The surface this binder covers on its target, an acyl dehydratase from Actinomycetes, has two parts. One is a set of strands and an adjoining loop, where arginine and lysine lie among leucine, proline and tyrosine. The other is the target's C-terminal tail, which also mixes positive charge with nonpolar side chains.

Target sequence: MRRLGHPADLTALVGTELGVSRWRTVDQDAVDRFAALTGDRQWLHVDPERAATGPFGRPVAHGFLVISLVPAMLDEVIEVAGVDHTLNKGVDRIRIVAPVPVGSRVRARFDLPSARVRPLGYVEAVFEASVQVEGVADPVLRVAVTYLYRVVEAAGPAKPLPLR

The starting design is a helical minibinder of 80 residues: SKYDIPAVYDYYREYAEDVEYLFRVGVLSRSEALSILSEKIAFVDEVYRTVDDSDLEGKRILRALRRLIAAAYERVRNAQ

The predicted pose of the binder on its target:
Amino acid sequence: MRRLGHPADLTALVGTELGVSRWRTVDQDAVDRFAALTGDRQWLHVDPERAATGPFGRPVAHGFLVISLVPAMLDEVIEVAGVDHTLNKGVDRIRIVAPVPVGSRVRARFDLPSARVRPLGYVEAVFEASVQVEGVADPVLRVAVTYLYRVVEAAGPAKPLPLR
Amino acid sequence: SKYDIPAVYDYYREYAEDVEYLFRVGVLSRSEALSILSEKIAFVDEVYRTVDDSDLEGKRILRALRRLIAAAYERVRNAQ
């Protein structure tokens, strides 16, 4: 776990690997709840008997369920203090490369390709997540998530006016 | 001019983008966003007045910046 006292401290970590989350199981109960919540009840996800004779031989998690786990996995890797609120500015470059079978353990490795002081008391950070299934060498999913961290007012302005 | 004009351009282009974004996601009201953008247009005009008449590139950069901020202003003003 990396602990930062101020969102602007992220700028010093650009170009580095931030860390790897712990393993978590994606079980049938999680998949069924996600299906009920979202309305995506496709038999590939929620019907184990039919999925057993399907293209994957077993039920698989929704690709969007796996994406939805990324923020929680990021929280296991880095904690940023001095934040009033966080906005999800974007989710980009989603690549779903392989299925996540129900019952698999997943984790994410995070890299920080970009972090920049922005106007109006914000720091922007782009986190790249590579999601791995236990026992599978290559990542099964990649995604970039962009956060805007609003710095608490006591922290002061993060970017000076450009003078010569 | 006492200003680093390319740096002023980069900073205030980004500033205008962020004002518009924060307006669209509801952090800034329409009136707050328009007020901020108006202030930045006025600032760019002030910087422009400091640019020596012979600095044609500096003047071109600031005119382009002013156009970008004014466009953001109109998009915010006309947003539904």
């Amino acid at each position: 776990m990396r602990r930062l006292g101020h969102p602007a401290d992220l700028t010093a970590l650009v170009g580095t690997e931030l860390g790897v989350s712990r393993w978590r199981t994606v079980d049938q109960d999680a998949v069924d709840r996600f299906a009920a919540l979202t309305g995506d009840r496709q038999w590939l996800h929620v019907d184990p008997e039919r999925a057993a004779t399907g293209p994957f031989g077993r039920p698989v998690a929704h690709g969007f369920l796996v994406i939805s786990l990324v923020p929680a996995m990021l929280d296991e890797v880095i904690e940023v203090a001095g934040v009033d609120h966080t906005l999800n500015k974007g989710v980009d470059r989603i690549r779903i490369v392989a299925p996540v079978p129900v019952g698999s353990r997943v984790r994410a490795r995070f890299d920080l390709p970009s972090a920049r002081v922005r106007p109006l008391g914000y720091v922007e950070a782009v986190f790249e997540a590579s999601v791995q299934v236990e026992g599978v060498a290559d990542p099964v999913l990649r995604v970039a998530v962009t956060y805007l961290y609003r710095v608490v007012e006591a922290a002061g302005p993060a970017k000076p006016l450009p003078l010569r | 001019s006492k200003y680093d004009i390319p740096a002023v351009y980069d900073y205030y282009r980004e500033y205008a983008e962020d004002v518009e974004y924060l307006f669209r996601v509801g952090v800034l009201s329409r009136s707050e966003a328009l007020s901020i953008l108006s202030e930045k247009i006025a600032f760019v005009d002030e910087v422009y007045r400091t640019v020596d008449d012979s600095d044609l590139e500096g003047k071109r950069i600031l005119r382009a910046l002013r156009r970008l901020i004014a466009a953001a202003y109109e998009r915010v003003r006309n947003a539904q």

Nothing here is measured: the structures are predictions, and each effect on binding is judged from how a model rates the interface. Each mutant is made from the best design so far, called the baseline, and compared with it. Residues numbered above 80 belong to the target, and all others named here belong to the binder.

## Mutant 1: D18M+F43V

Q: What happens when Asp18 in the binder's first helix becomes methionine and Phe43 in its second becomes valine?

A: The modelled interface improves. Asp18 forms a salt bridge with the target's Arg118, whereas methionine lies against Arg118, Pro119, Tyr122 and Leu148, a largely nonpolar patch that plausibly suits it. Val43 gives up most of phenylalanine's contact with Leu161. Elsewhere, the binder's N-terminus gains contacts with the target's tail, while Tyr11 and Glu14 lose some packing. Neither substitution can be credited alone, and both enter the baseline.

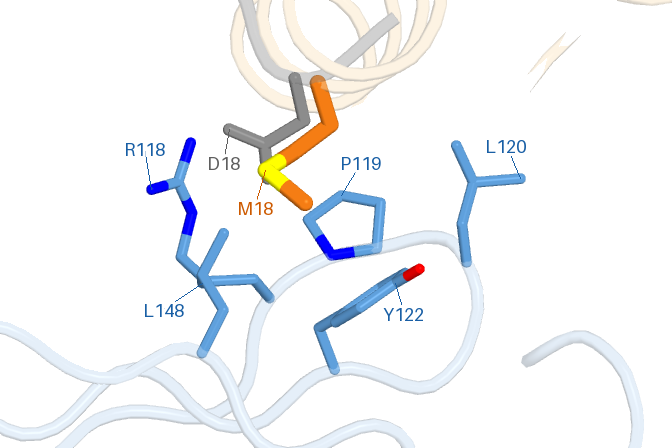
D18M, with the old side chain in gray, the new one in orange, and target residues Arg118, Pro119, Leu120, Tyr122 and Leu148 in blue. Here and below, any dashes link polar atoms that lie close in one sampled model; the description keeps to bonds found in a majority of the models.

## Mutant 2: L22R

Q: How does arginine fare in place of Leu22, further along the first helix?

A: Computed binding goes down sharply. Leu22 rests against the target's Leu120 and Tyr122, and with arginine the binder cannot be placed reliably. The likely cost is pushing a charge into a hydrophobic contact.

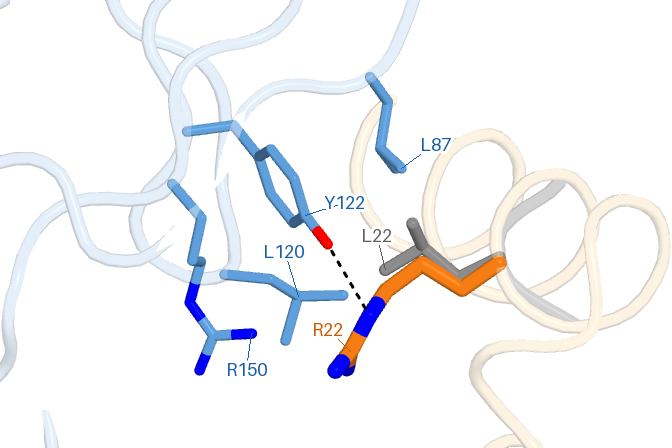
L22R with target residues Leu87, Leu120, Tyr122 and Arg150.

## Mutant 3: I36T+G58S

Q: What about threonine for Ile36 in the second helix, with serine for Gly58 in the third?

A: The pair is predicted to be neutral. Ile36 only grazes the target's Leu120, while Thr36 and either residue at position 58 make no lasting target contact, so there seems little to lose. Val43 gains packing against Leu161, but the baseline stays.

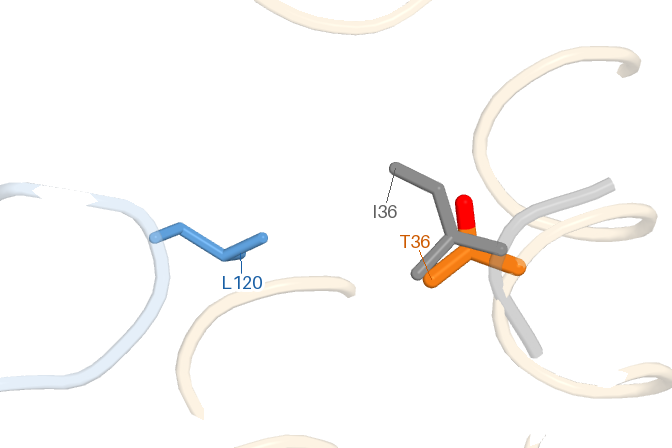
I36T beside the target's Leu120.

## Mutant 4: E14M

Q: What does methionine do in place of Glu14 in the first helix?

A: It is expected to reduce affinity greatly. Glu14 forms salt bridges with the target's Arg116 and Arg118 and touches Pro119. Methionine has similar reach but no charge, and the mutant has no dependable binding pose, which suggests that pairing with the arginines matters.

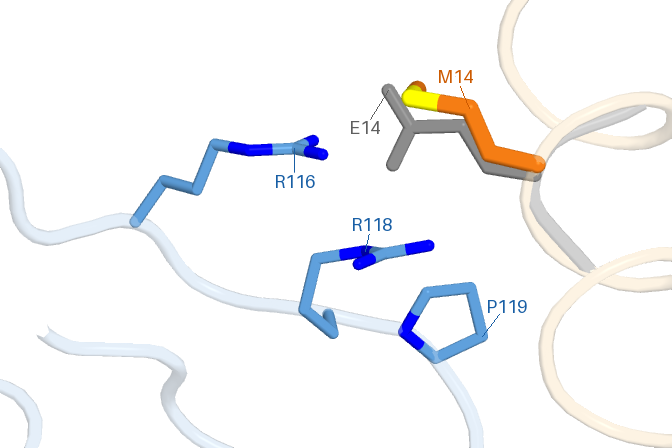
E14M laid onto the baseline's pose, with target residues Arg116, Arg118 and Pro119.

## Mutant 5: Y15M

Q: And methionine one position along, replacing Tyr15?

A: Computed binding holds about level. Methionine covers the target's Pro119 and Leu120 as tyrosine does, so an aromatic ring appears dispensable here. A salt bridge between the binder's Asp55 and the target's Arg164 disappears without evident cost. The baseline keeps tyrosine.

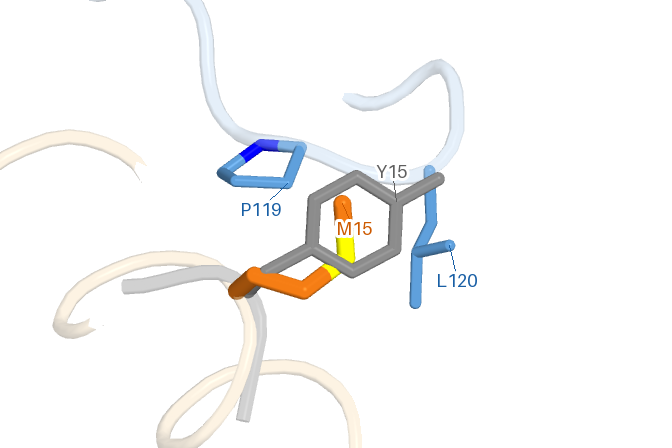
Y15M with the target's Pro119 and Leu120.

## Mutant 6: E14I

Q: How does the binder respond when Glu14 becomes isoleucine?

A: The modelled interface deteriorates severely. Isoleucine cannot form glutamate's salt bridges to Arg116 and Arg118, and again no reliable pose emerges. With flexible and branched hydrophobic side chains faring alike, the missing carboxylate is the likeliest common cause.

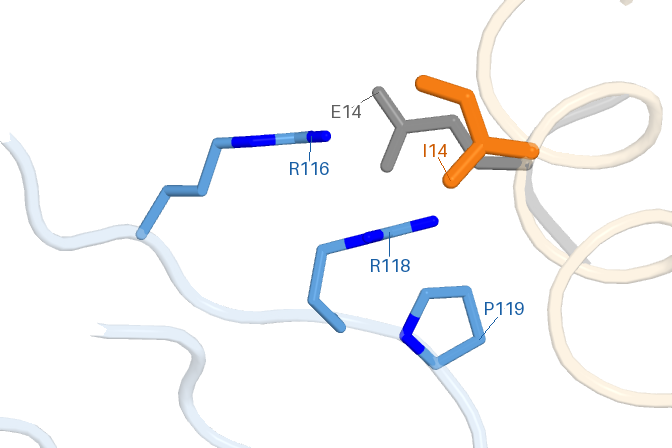
E14I laid onto the baseline's pose, near the target's Arg116, Arg118 and Pro119.

## Mutant 7: K2F

Q: What follows from swapping Lys2, in the binder's N-terminal loop, for phenylalanine?

A: The swap is predicted to be neutral and is not kept. Lysine's packing against the target's Leu163 is lost, but the hydrogen bond to Arg164 survives. That bond joins two backbones, which may explain why the side chain matters little.

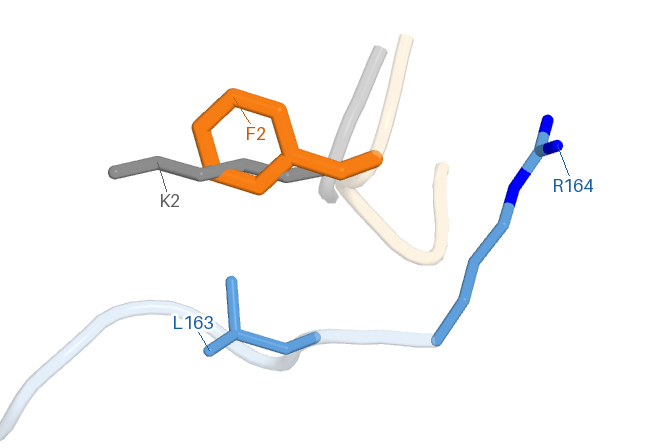
K2F with target residues Leu163 and Arg164.

## Mutant 8: D4N

Q: In the same loop, what is the effect of turning Asp4 into uncharged asparagine?

A: Expected affinity hardly moves. Asparagine keeps both the backbone hydrogen bond and the packing with the target's Pro162, losing only a contact with Arg164. The negative charge seems unnecessary here, though Asp4 remains in the baseline.

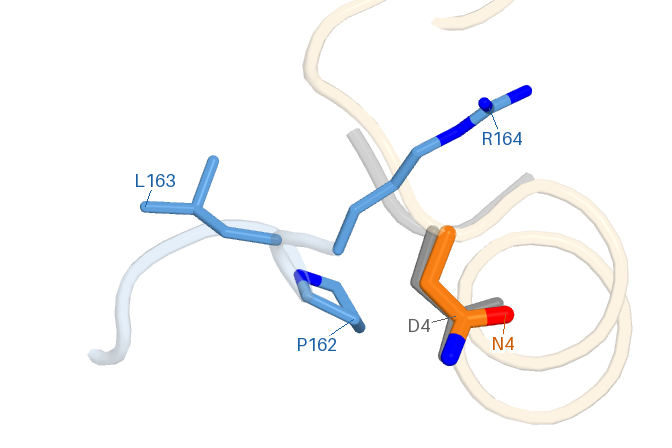
D4N with the target's Pro162, Leu163 and Arg164.

## Mutant 9: V27I

Q: What if Val27, in the loop after the first helix, grows to isoleucine?

A: The modelled interface is about as good as before. Valine skims the target's Leu87 and Tyr122, and isoleucine skims His85 and Tyr122. The extra carbon apparently finds no snug fit, and valine stays.

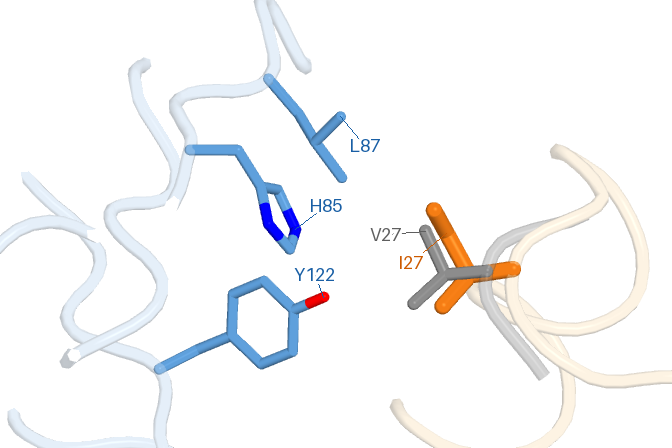
V27I with target residues His85, Leu87 and Tyr122.

## Mutant 10: V19A

Q: What if Val19, in the first helix, shrinks to alanine?

A: Computed binding goes up. Alanine retains little of valine's contact with the target's Leu120, but the binder's Ile36 now packs against that leucine, and Tyr11 against Pro162. A smaller side chain may let the surrounding residues settle closer to the target. V19A joins the baseline.

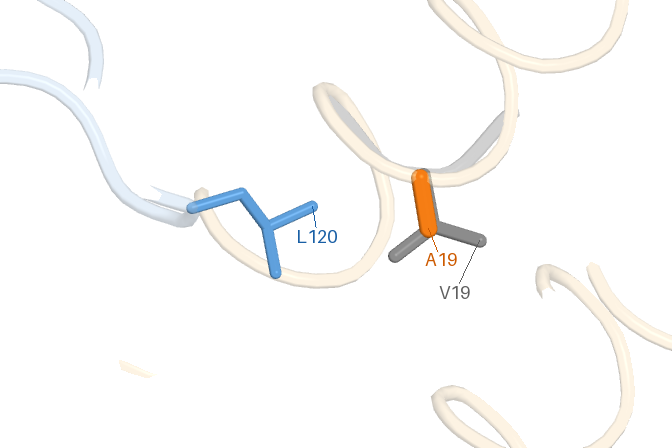
V19A beside the target's Leu120.

## Mutant 11: M18F

Q: How does phenylalanine compare with the methionine now at position 18?

A: It is predicted to be deleterious. The ring meets the same target residues, Arg118, Pro119, Tyr122 and Leu148, but other contacts along the helix give way. Glu17 loses its salt bridge to Arg118, Glu14 its packing with Pro119, and Tyr11 its packing with Pro162. A rigid ring may displace the helix where methionine can bend to fit.

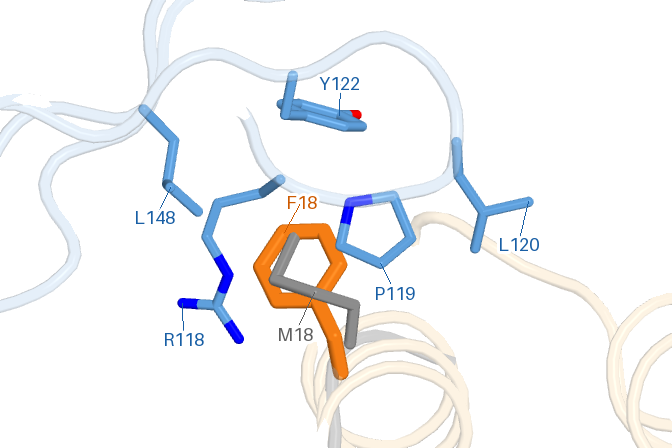
M18F with target residues Arg118, Pro119, Leu120, Tyr122 and Leu148.

## Mutant 12: Y11W

Q: What comes of exchanging Tyr11, in the first helix, for tryptophan?

A: The exchange is expected to enhance affinity. Tyrosine engages only the target's tail, hydrogen bonding to the Lys159 backbone and touching Leu161 and Pro162. Tryptophan lies against Lys159 and reaches the strand residues Val117, Arg118 and Pro119. Its broader ring spans both parts of the site, which probably outweighs Met18's lost contact with Pro119. Y11W is carried forward.

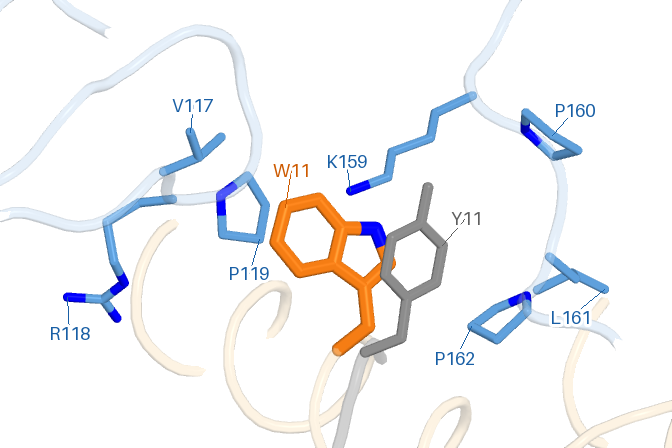
Y11W with the target's Val117, Arg118, Pro119 and Lys159 through Pro162.

## Mutant 13: Y3E

Q: What does glutamate do in place of Tyr3 in the N-terminal loop?

A: Computed binding goes down. Tyr3 lies against the target's Leu161 and Leu163 and makes a backbone hydrogen bond with Arg164, while glutamate holds no stable contact. Ser1 and Lys2 also lose their hold on the tail. Tyrosine's packing seems to anchor this end of the binder so that the neighboring hydrogen bonds can form.

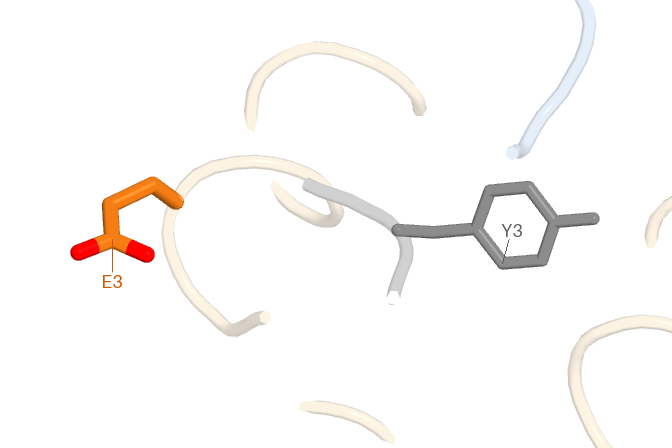
Y3E, with the old binder laid onto the new pose and no target residue close enough to draw.

## Mutant 14: E14P+Y21F

Q: How does the first helix take proline at Glu14 together with phenylalanine at Tyr21?

A: The combination is predicted to be strongly deleterious. Phe21 preserves tyrosine's contacts with the target's Lys89 and Leu148. Pro14 still touches Pro119 but forms neither arginine salt bridge, and Trp11 slips from the strand toward Pro162. A new bridge from Glu17 to Lys89 does not make up the difference. The other Glu14 mutants, and proline's tendency to disrupt helices, make E14P the likelier cause, although neither substitution is tested alone.

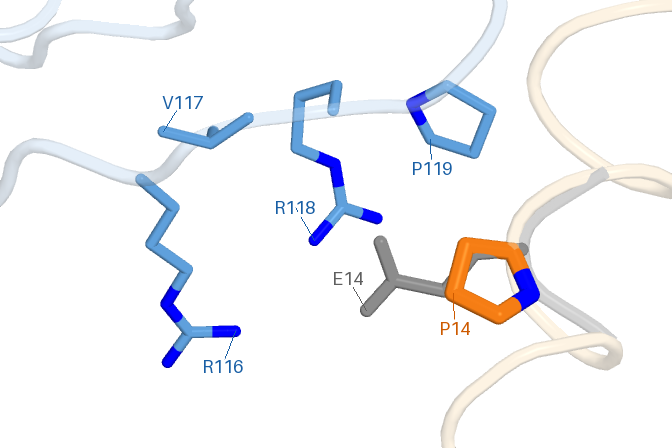
E14P with target residues Arg116, Val117, Arg118 and Pro119.

## Mutant 15: K2R+Y15D

Q: What happens with arginine for Lys2 and aspartate for Tyr15?

A: The modelled interface deteriorates badly. Arg2 reproduces lysine's contacts with the target's Leu163 and Arg164. Asp15 reaches Pro119 but no longer Leu120, and Trp11 leaves the strand for Pro162, although Val8 and Met18 gain some packing. A short, charged side chain on a nonpolar patch is the probable trouble, but this pair cannot isolate it.

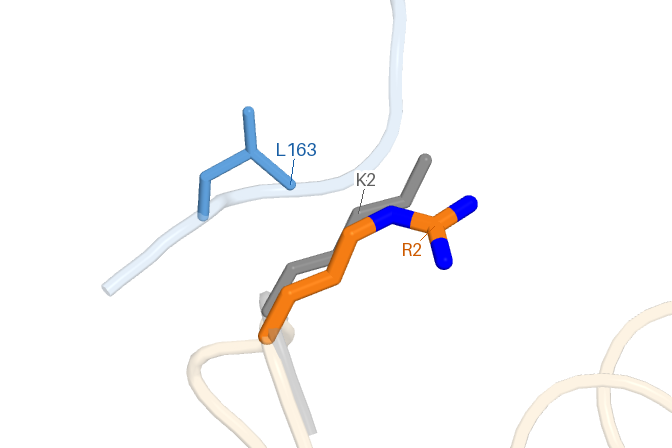
K2R beside the target's Leu163.

## Mutant 16: A7G

Q: What is the effect of trimming Ala7, early in the first helix, to glycine?

A: Computed binding is essentially unchanged. Alanine's methyl group rests on the target's Pro162, which glycine only brushes. That small contact appears to contribute little, and the baseline keeps alanine.

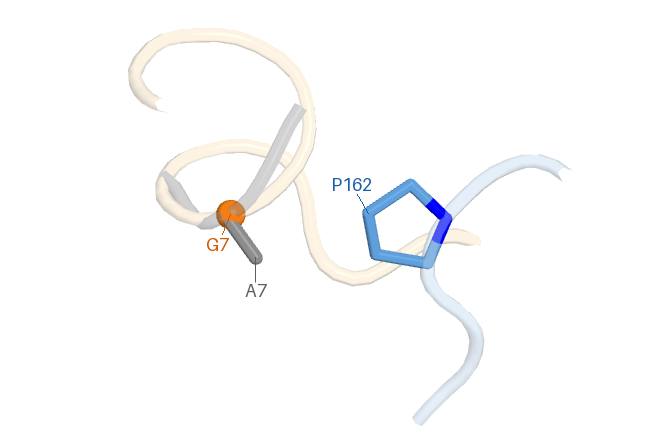
A7G beside the target's Pro162.

## Mutant 17: K2N

Q: How does asparagine fare in place of Lys2?

A: It is predicted to be neutral and is not adopted. Packing with the target's Leu163 goes, the backbone hydrogen bond to Arg164 stays, and the binder's Val8 picks up Leu161. As with phenylalanine, the result suggests that position 2 works mainly through its backbone.

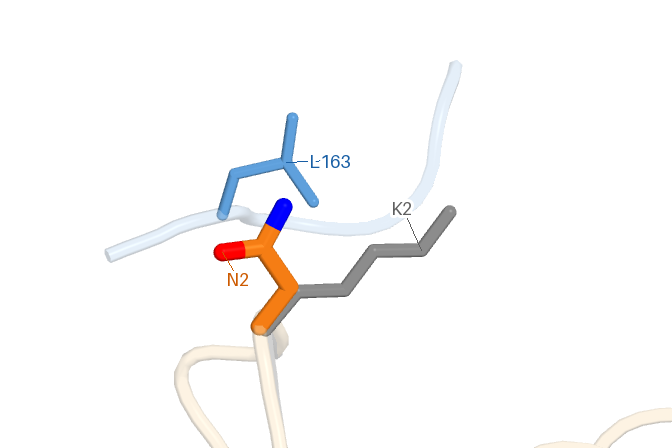
K2N beside the target's Leu163.

## Mutant 18: M18F

Q: What does phenylalanine do at position 18 now that the baseline carries Trp11?

A: It is expected to reduce affinity steeply. Phe18 keeps methionine's target partners and adds Pro119, yet Glu17 again loses its salt bridge to Arg118, and Trp11 loses Val117 and Arg118. The two large rings may be hard to accommodate around the same arginine, which would explain a heavier penalty than with Tyr11.

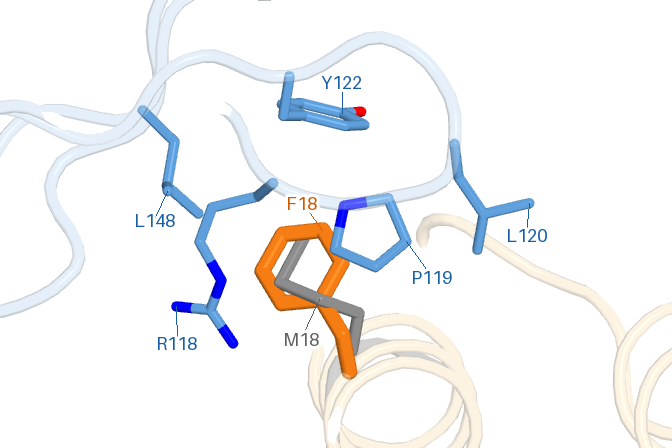
M18F among the target's Arg118, Pro119, Leu120, Tyr122 and Leu148.

## The best design

The top-ranked design is mutant 12, which carries Y11W+D18M+V19A+F43V. Its computed binding is far better than that of the starting design, and its interface is predicted with confidence.

Final sequence: SKYDIPAVYDWYREYAEMAEYLFRVGVLSRSEALSILSEKIAVVDEVYRTVDDSDLEGKRILRALRRLIAAAYERVRNAQ

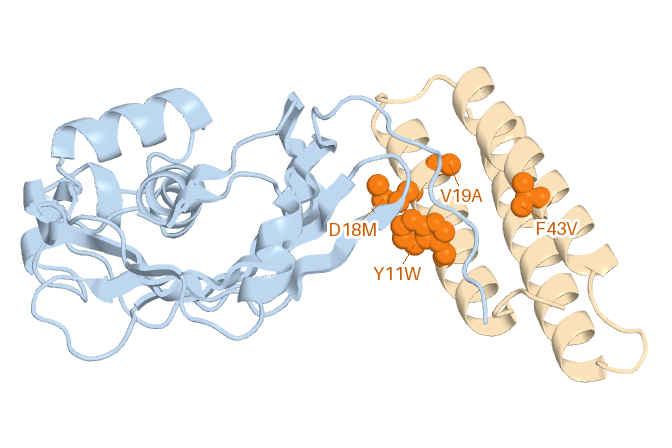
The whole final complex, with the target in pale blue, the binder in pale orange, and side chains that differ from the start as orange spheres.

## What this target wants from a binder

The predictions favor a helix that pairs with the target's arginines while covering the nonpolar surface around them. Glutamate at binder position 14 bridges Arg116 and Arg118, with Glu17 also pairing with Arg118. Tryptophan at 11 links the strand to the tail, and flexible methionine at 18 fits against Arg118, Tyr122 and Leu148. Around the target's Leu120, the favored arrangement is tyrosine or methionine at 15, leucine at 22 and a small alanine at 19.

Along the target's tail, the models favor tyrosine at binder position 3, covering Leu161 and Leu163, flanked by backbone hydrogen bonds from positions 2 and 4. Those flanking positions tolerate the single substitutions tried, as do positions 7 and 27.

The changes to avoid, according to the predictions, are removing the carboxylate at 14, placing phenylalanine at 18, and putting a charge into the nonpolar contacts at 3, 22 and probably 15. Although the site is rich in positive charge, an acidic side chain appears useful only where it can reach a basic partner without giving up good packing.